# Mutations at the interface of a nanobody with Cas2

The target was the CRISPR-associated endoribonuclease Cas2.

Target sequence: MTENMYYVAYDITDNDVRTAVIQILKNAGFTRIQKSVFCGKISGQQKKDIIEMVKTQITDNDSFYMFLACKQCFGKITIVGKPFDKEYVSNEKGAEVF

Starting nanobody, numbered sequentially along the chain: QVQLQESGGGLVQAGGSLRLSCAASGTISSIASMGWYRQAPGKEREFVATIFRGGLTLYADSVKGRFTISRDNAKNTVYLQMNSLKPEDTAVYYCAVVIRDDSGNSRAKWYWGQGTQVTVSS

The two are predicted to dock like this:
């Protein structure tokens, strides 16, 4: 299965709806990098499943964006302020064998 | 319209178990998910668990391994088995049922039960 890196940014006002979307992302292995921004490496099937679940949960004026990030592009992200662990998020050095 | 009937709450000692249930009735086209939220005094309502139409389950970190969500599709009923209860689980538990609504600008409609009290004494 081919996996790709995605950033997710959302704008969801209702706390209950927002926490449901957050749990969908966490279950798929996404890492929170900002309050409304997540990053993760997922398969095409996982992407389809996430979109289907999110579509059923969000309401009027909510939005949920997924931005494909190539490996080269992900390595070139500019961060000002508090960083996130790029290796952990990309599973390049964060994988644990158990 | 959709009506939700919650049951199974009560008083239990720490380490004990409770089983909550929530039955959905009324004009129900397609239930996308059924789940549970809870609200302790002085706190905002928080996510507990959800089960989706396809069977996928999600749990808050604080309840994972202790709580189990399940549903009976024939009865439009969701269950929450709560084991190894702690005083921190004391809250009003709310059933949440999400039905997809493609009319107008809405993609989902959220329906809430009246809440059932769970009290865990030490």
């Amino acid at each position: 299965m081919t996996e790709n890196m995605y950033y997710v940014a959302y704008d969801i006002t209702d706390n209950d709806v927002r926490t449901a979307v957050i749990q969908i992302l966490k279950n798929a292995g996404f890492t929170r990098i900002q309050k409304s921004v997540f990053c993760g490496k997922i398969s095409g099937q996982q992407k389809k499943d996430i979109i289907e679940m999110v579509k059923t949960q969000i309401t009027d004026n909510d939005s949920f964006y997924m931005f494909l990030a190539c490996k080269q592009c992900f390595g070139k992200i500019t961060i000002v302020g508090k960083p996130f662990d790029k290796e952990y998020v990309s599973n390049e050095k964060g994988a644990e064998v158990f | 319209q959709v009506q939700l009937q919650e049951s199974g709450g009560g008083l239990v000692q720490a380490g004990g178990s409770l089983r909550l249930s929530c039955a959905a009735s009324g004009t129900i086209s397609s239930i996308a998910s059924m789940g549970w939220y809870r609200q302790a005094p002085g706190k905002e309502r928080e996510f507990v668990a959800t089960i989706f139409r396809g069977g996928l389950t999600l749990y808050a970190d604080s309840v994972k391994g202790r709580f189990t969500i399940s549903r009976d599709n024939a009865k439009n009923t969701v269950y929450l088995q709560m084991n190894s209860l702690k005083p921190e689980d004391t809250a009003v538990y709310y059933c949440a049922v999400v039905i997809r609504d493609d009319s107008g600008n809405s993609r989902a409609k959220w329906y809430w039960g009246q809440g059932t009290q769970v009290t865990v004494s030490s």

All structures were predicted, and every change in binding was scored by a computational model rather than measured.

## S106G

The S106G mutant, altered in the nanobody's CDR3, scored far below the starting design and was dropped. Ser106 had made no consistent contact with Cas2, yet with glycine the complex could not be modelled reliably. The contacts did not explain this, although glycine's backbone freedom may have loosened the loop.

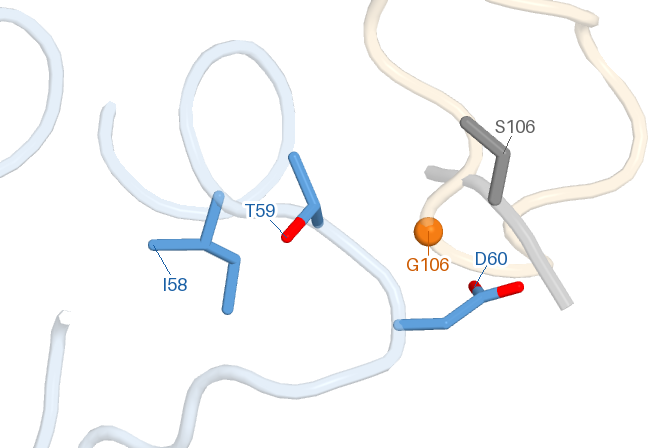
S106G near Cas2 Ile58, Thr59 and Asp60, with the old side chain in gray, the new residue in orange and the target residues in blue. Each close-up shows one of several predicted models, with close polar atoms joined by dashes; the discussion ignores those that don't recur across predictions.

## L58N

With L58N in CDR2, the nanobody was predicted to bind more tightly than the starting design. Leucine had rested against Gln23, Ile24 and Asn27 on a target helix. Asparagine still touched Gln23 and Ile24, and formed hydrogen bonds to Asn27 and the backbone of Ala20 in the same helix. A compact amide plausibly suited this partly polar surface.

Neighboring contacts also shifted: the backbone of binder Tyr59 gained a hydrogen bond to target Gln23, while binder Phe52 lost touch with target Ile24. L58N was carried forward.

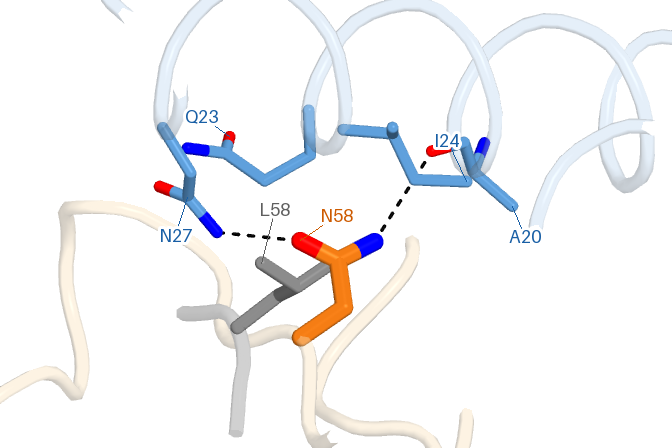
L58N beside Cas2 Ala20, Gln23, Ile24 and Asn27.

## L56K

The CDR2 mutation L56K was far inferior by the score to the best design so far and was discarded. Leucine had lain against target Asp49 and Met53, whereas the lysine mutant had no dependable placement on Cas2. Although lysine might seem a natural partner for aspartate, the result suggested that nonpolar contact with the methionine mattered more.

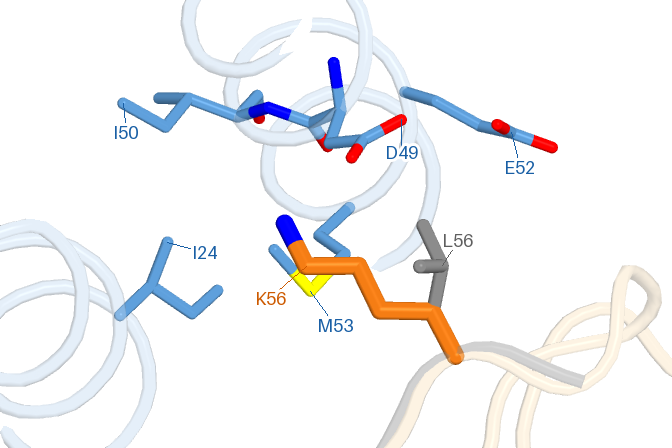
L56K superimposed on the earlier design's pose, near Cas2 Asp49, Glu52 and Met53.

## R107L

R107L, in CDR3, scored about level with the best design so far. Arginine had formed a salt bridge with Asp60 in a target loop, and leucine stayed in contact with that residue without the charge pairing. The bridge therefore seemed to add little, as often happens when water competes for both charges. Arginine was retained.

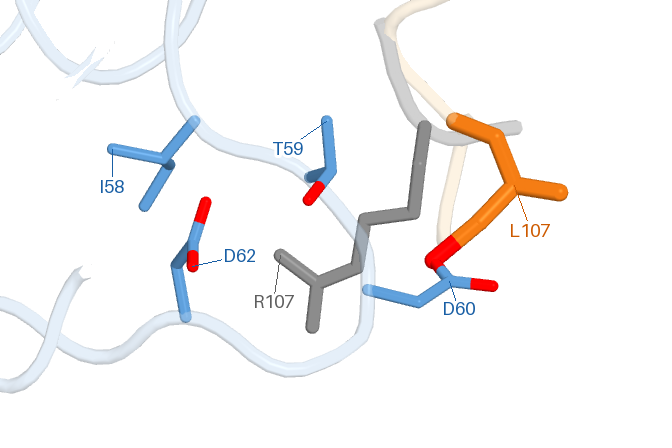
R107L near Cas2 Ile58, Thr59, Asp60 and Asp62.

## F52E

The F52E mutant was predicted to bind far more weakly than the best design so far and was set aside. The ring of Phe52, in CDR2, had covered target Met53, Thr56 and Gln57. With glutamate, no trustworthy arrangement of the complex emerged. The likely cost was replacing a broad nonpolar face with a charge that was difficult to bury.

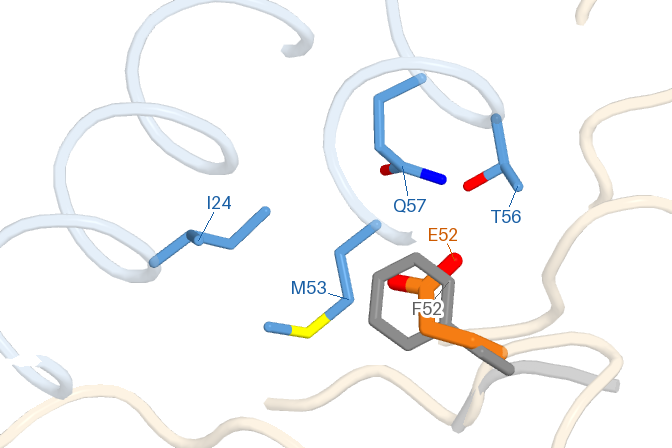
F52E overlaid on the earlier design's pose, with Cas2 Ile24, Met53, Thr56 and Gln57.

## A32Y

A32Y, in CDR1, left the score essentially unchanged and was not adopted. Alanine and tyrosine both touched target Thr56. There was apparently room for a much larger side chain, but the ring found no additional partner.

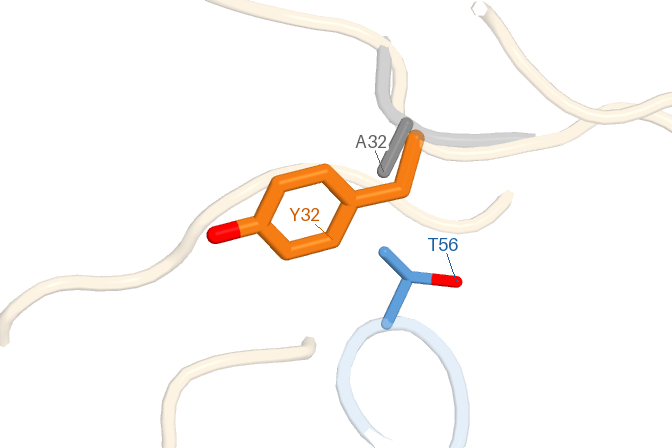
A32Y beside Cas2 Thr56.

## R107Y

The R107Y mutant scored on a par with the best design so far. Tyrosine gave up the salt bridge to target Asp60 but lay against both Thr59 and Asp60, and the adjacent binder residue Ala108 gained contact with target Gln57. The extra contact brought no net advantage, so arginine again remained.

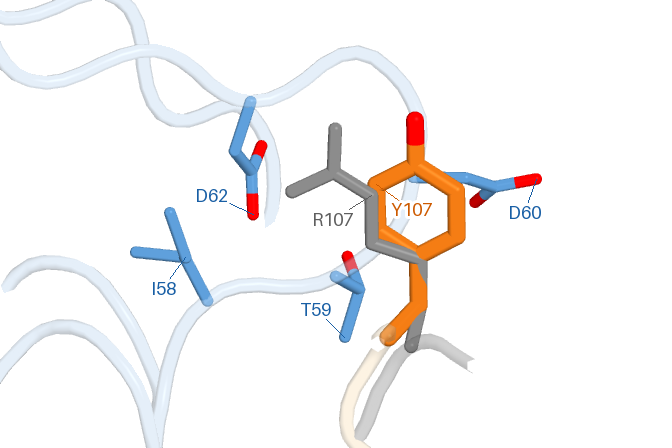
R107Y alongside Cas2 Ile58, Thr59, Asp60 and Asp62.

## V98T

V98T, in CDR3, scored above the best design so far and was kept along with L58N. Valine had only grazed target Thr56 and Gln57. Threonine, which has nearly the same shape but a hydroxyl in place of a methyl group, made a hydrogen bond to the backbone of Thr56. Backbone carbonyls near the end of a helix often lack partners within it, which may have made this a good place for a hydroxyl.

Elsewhere, binder Arg45 gained a backbone hydrogen bond with target Asn15, binder Phe52 recovered its contact with target Ile24, and binder Ser106 reached target Lys55.

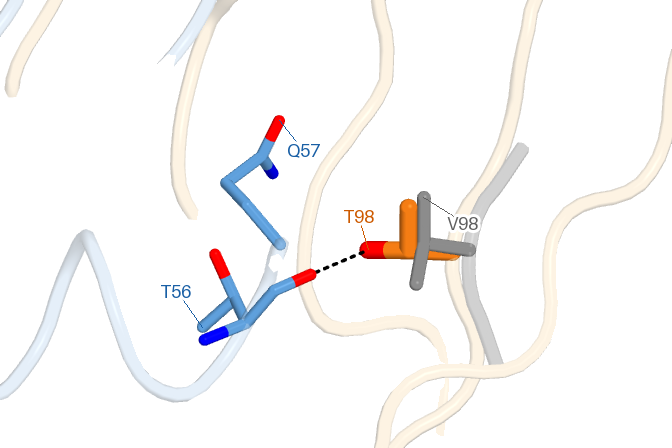
V98T beside Cas2 Thr56 and Gln57.

## T98I

T98I was inferior by the score to the best design so far, and threonine stayed. Isoleucine lost the hydrogen bond to target Thr56 and, like valine, merely brushed Thr56 and Gln57. The contacts of binder Arg45 with target Asn15 and of binder Phe52 with target Ile24 also disappeared. Since all three side chains tried here were beta-branched, the comparison pointed to the hydroxyl as threonine's advantage.

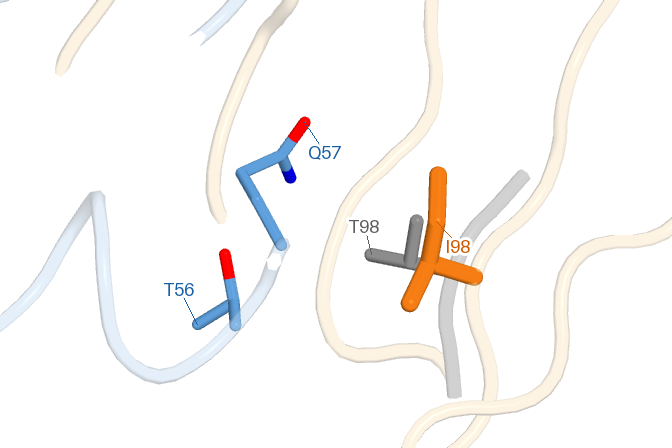
T98I beside Cas2 Thr56 and Gln57.

## F52P

With F52P, the nanobody scored far below the best design so far, and the mutation was rejected. Phenylalanine had spanned target Ile24, Met53 and Gln57, whereas proline made only a glancing contact with Thr56. Losing the ring probably left this patch uncovered, and proline's restricted backbone may also have strained CDR2.

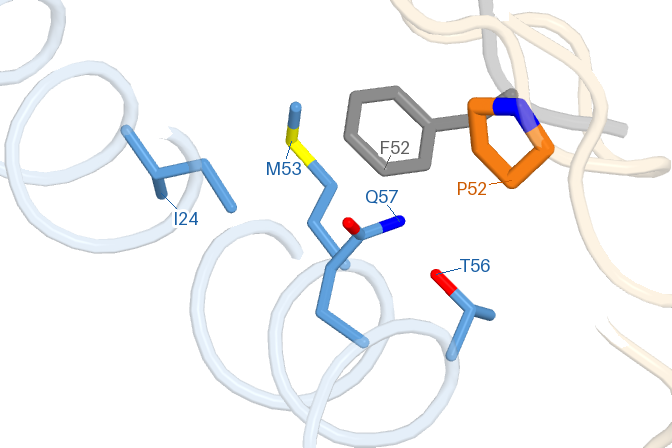
F52P facing Cas2 Ile24, Met53, Thr56 and Gln57.

## F52Y

The F52Y mutant was predicted to bind about as tightly as the best design so far. Tyrosine preserved the contacts with target Ile24, Met53 and Gln57 and also reached Thr56. Taken with the glutamate and proline mutants, this suggested that the aromatic ring was what mattered, with an added hydroxyl simply tolerated. Phenylalanine was retained.

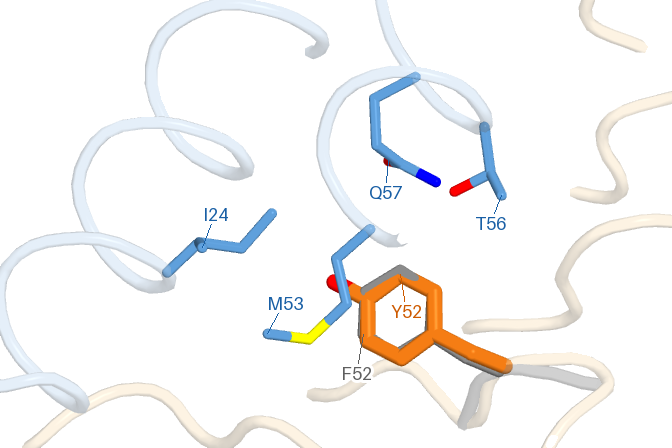
F52Y facing Cas2 Ile24, Met53, Thr56 and Gln57.

## N58V

N58V was superior by the score to the best design so far and was carried forward with V98T. By this stage, binder Asn58 touched target Ile24 and formed a hydrogen bond to Asn27. Valine gave up that bond but nestled among target Gln23, Ile24, Asn27 and Met53.

The backbone hydrogen bond of binder Tyr59 moved from target Gln23 to Asn27, and binder Arg100 settled against target Lys55 and Thr56. Binder Asp61 and Lys64 lost their hydrogen bonds to target Gln23 and Asn27, respectively. As asparagine had outscored leucine and valine now outscored asparagine, compact fit seemed a better explanation than polarity.

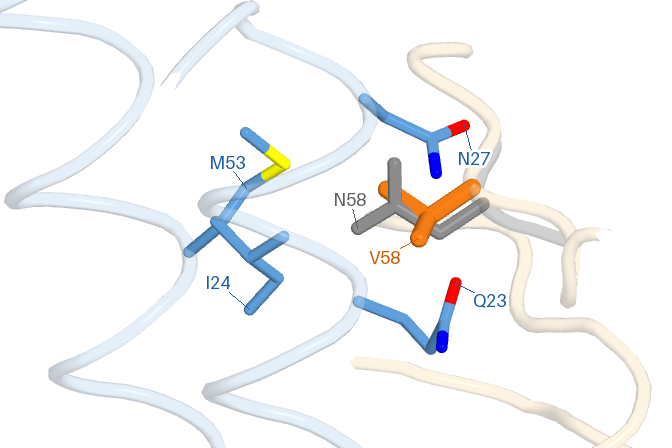
N58V among Cas2 Gln23, Ile24, Asn27 and Met53.

## A32Q

A32Q was predicted to bind far more weakly than the best design so far and was discarded. Glutamine touched target Thr56 just as alanine had, so the local contacts did not explain the loss, and the tolerance of tyrosine argued against size alone. Farther away, the shifts that had accompanied N58V were reversed, including the contacts of binder Arg100 with target Lys55 and Thr56. The flexible amide may have altered how the whole nanobody was seated.

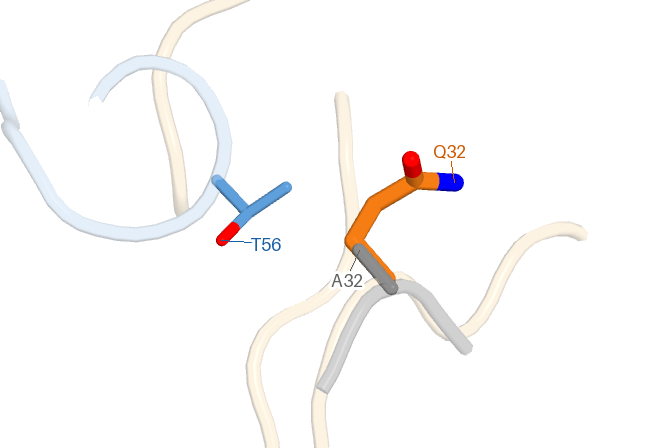
A32Q beside Cas2 Thr56.

## Y59V

The CDR2 mutation Y59V made no appreciable difference to the score and was not kept. The backbone hydrogen bond to target Asn27 was lost, and valine only skimmed target Gln23. Binder Asp61 regained its hydrogen bond to Gln23, which may have compensated, or the lost bond may have been worth little.

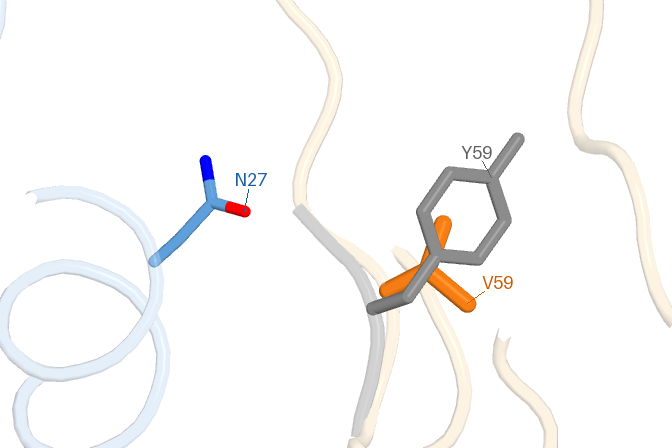
Y59V near Cas2 Asn27.

## R100Y

R100Y, in CDR3, roughly matched the best design so far in score. Tyrosine leaned on target Lys55 and Thr56, as arginine had. Removing a positive charge beside the lysine gave no advantage, suggesting that repulsion there had been minor. Arginine stayed.

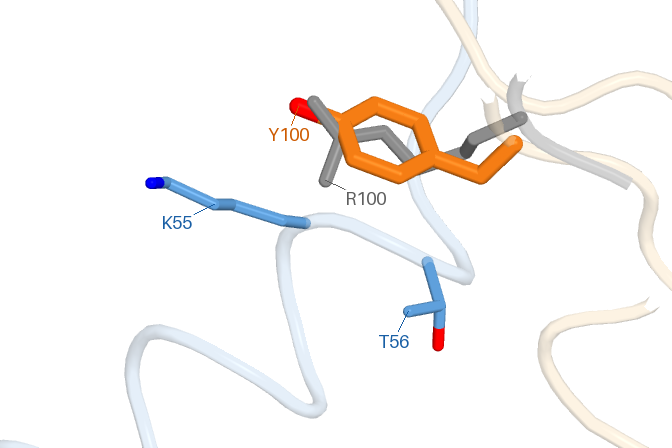
R100Y next to Cas2 Lys55 and Thr56.

## Y59F

The Y59F mutant scored about the same as the best design so far and was not adopted. Phenylalanine preserved the hydrogen bond to target Asn27, which came from the binder's backbone. The tyrosine hydroxyl thus appeared dispensable.

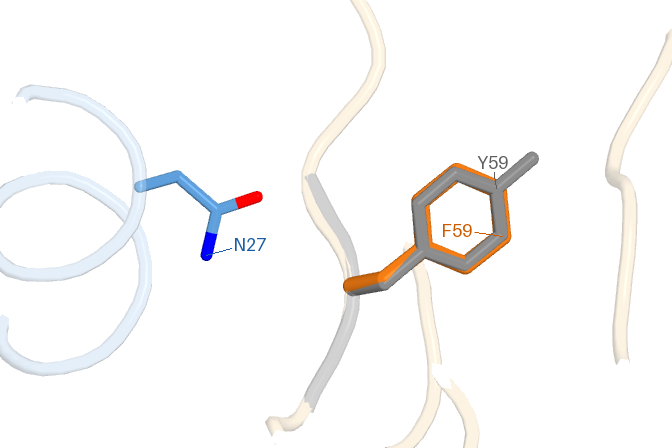
Y59F near Cas2 Asn27.

## R107S

With R107S, predicted binding was essentially unchanged. Serine maintained arginine's contacts with target Thr59 and Asp60 and replaced the salt bridge to Asp60 with a hydrogen bond. Like leucine and tyrosine before it, serine suggested that this position did not require a charge. The mutation was not kept.

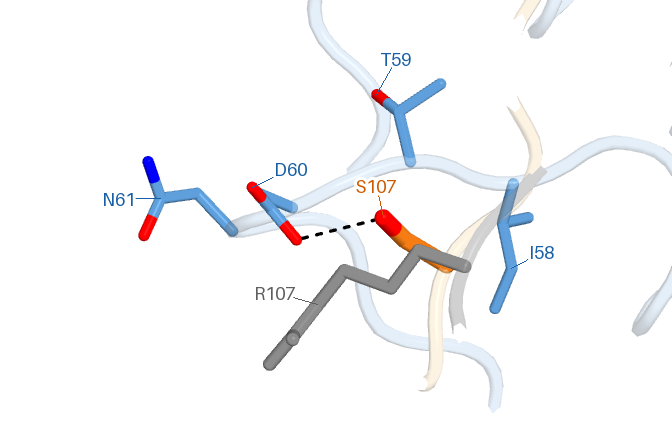
R107S alongside Cas2 Ile58, Thr59, Asp60 and Asn61.

## The final design: L58V and V98T

The best design overall differed from the start by L58V, reached by way of asparagine, and V98T. It scored far above the starting nanobody, and its interface was predicted with confidence.

Final sequence: QVQLQESGGGLVQAGGSLRLSCAASGTISSIASMGWYRQAPGKEREFVATIFRGGLTVYADSVKGRFTISRDNAKNTVYLQMNSLKPEDTAVYYCAVTIRDDSGNSRAKWYWGQGTQVTVSS

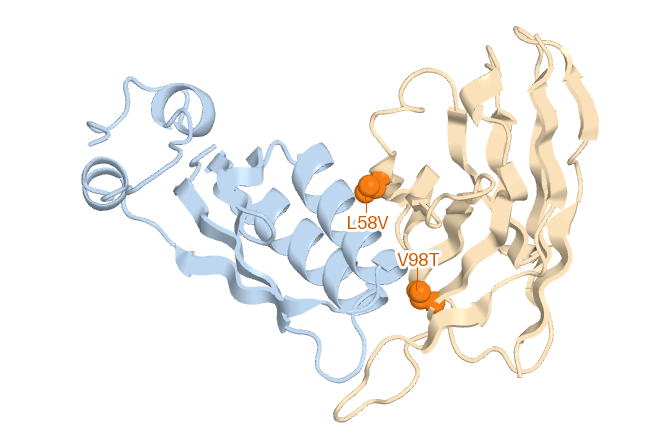
The final complex, with Cas2 in pale blue, the nanobody in pale orange and the side chains changed by L58V and V98T as orange spheres.

## What the predictions favored against Cas2

The predictions favored nonpolar cover from CDR2 over the helical surface around target Ile24 and Met53. On the binder, this meant an aromatic ring at position 52, leucine at 56 and a compact side chain at 58, where valine did best. In CDR3, they favored threonine at 98, within hydrogen-bonding reach of the backbone of target Thr56.

Other modelled contacts were present in both the starting and final designs, although no mutation tested them. Binder Tyr37, Arg45 and Trp112 surrounded target Asp16, with the arginine forming a salt bridge, and binder Phe47 lay against target Gln23. Binder Ser33 and Trp110 engaged target Gln57, while binder Ala108 paired backbones with target Ile58.

Binder positions 59, 100 and 107 accepted every replacement tried, without gain, and position 32 accommodated alanine or tyrosine. The predictions argued against glutamate or proline at 52, lysine at 56, and valine or isoleucine at 98. They also strongly disfavored glutamine at 32 and glycine at 106, where the local contacts gave no warning.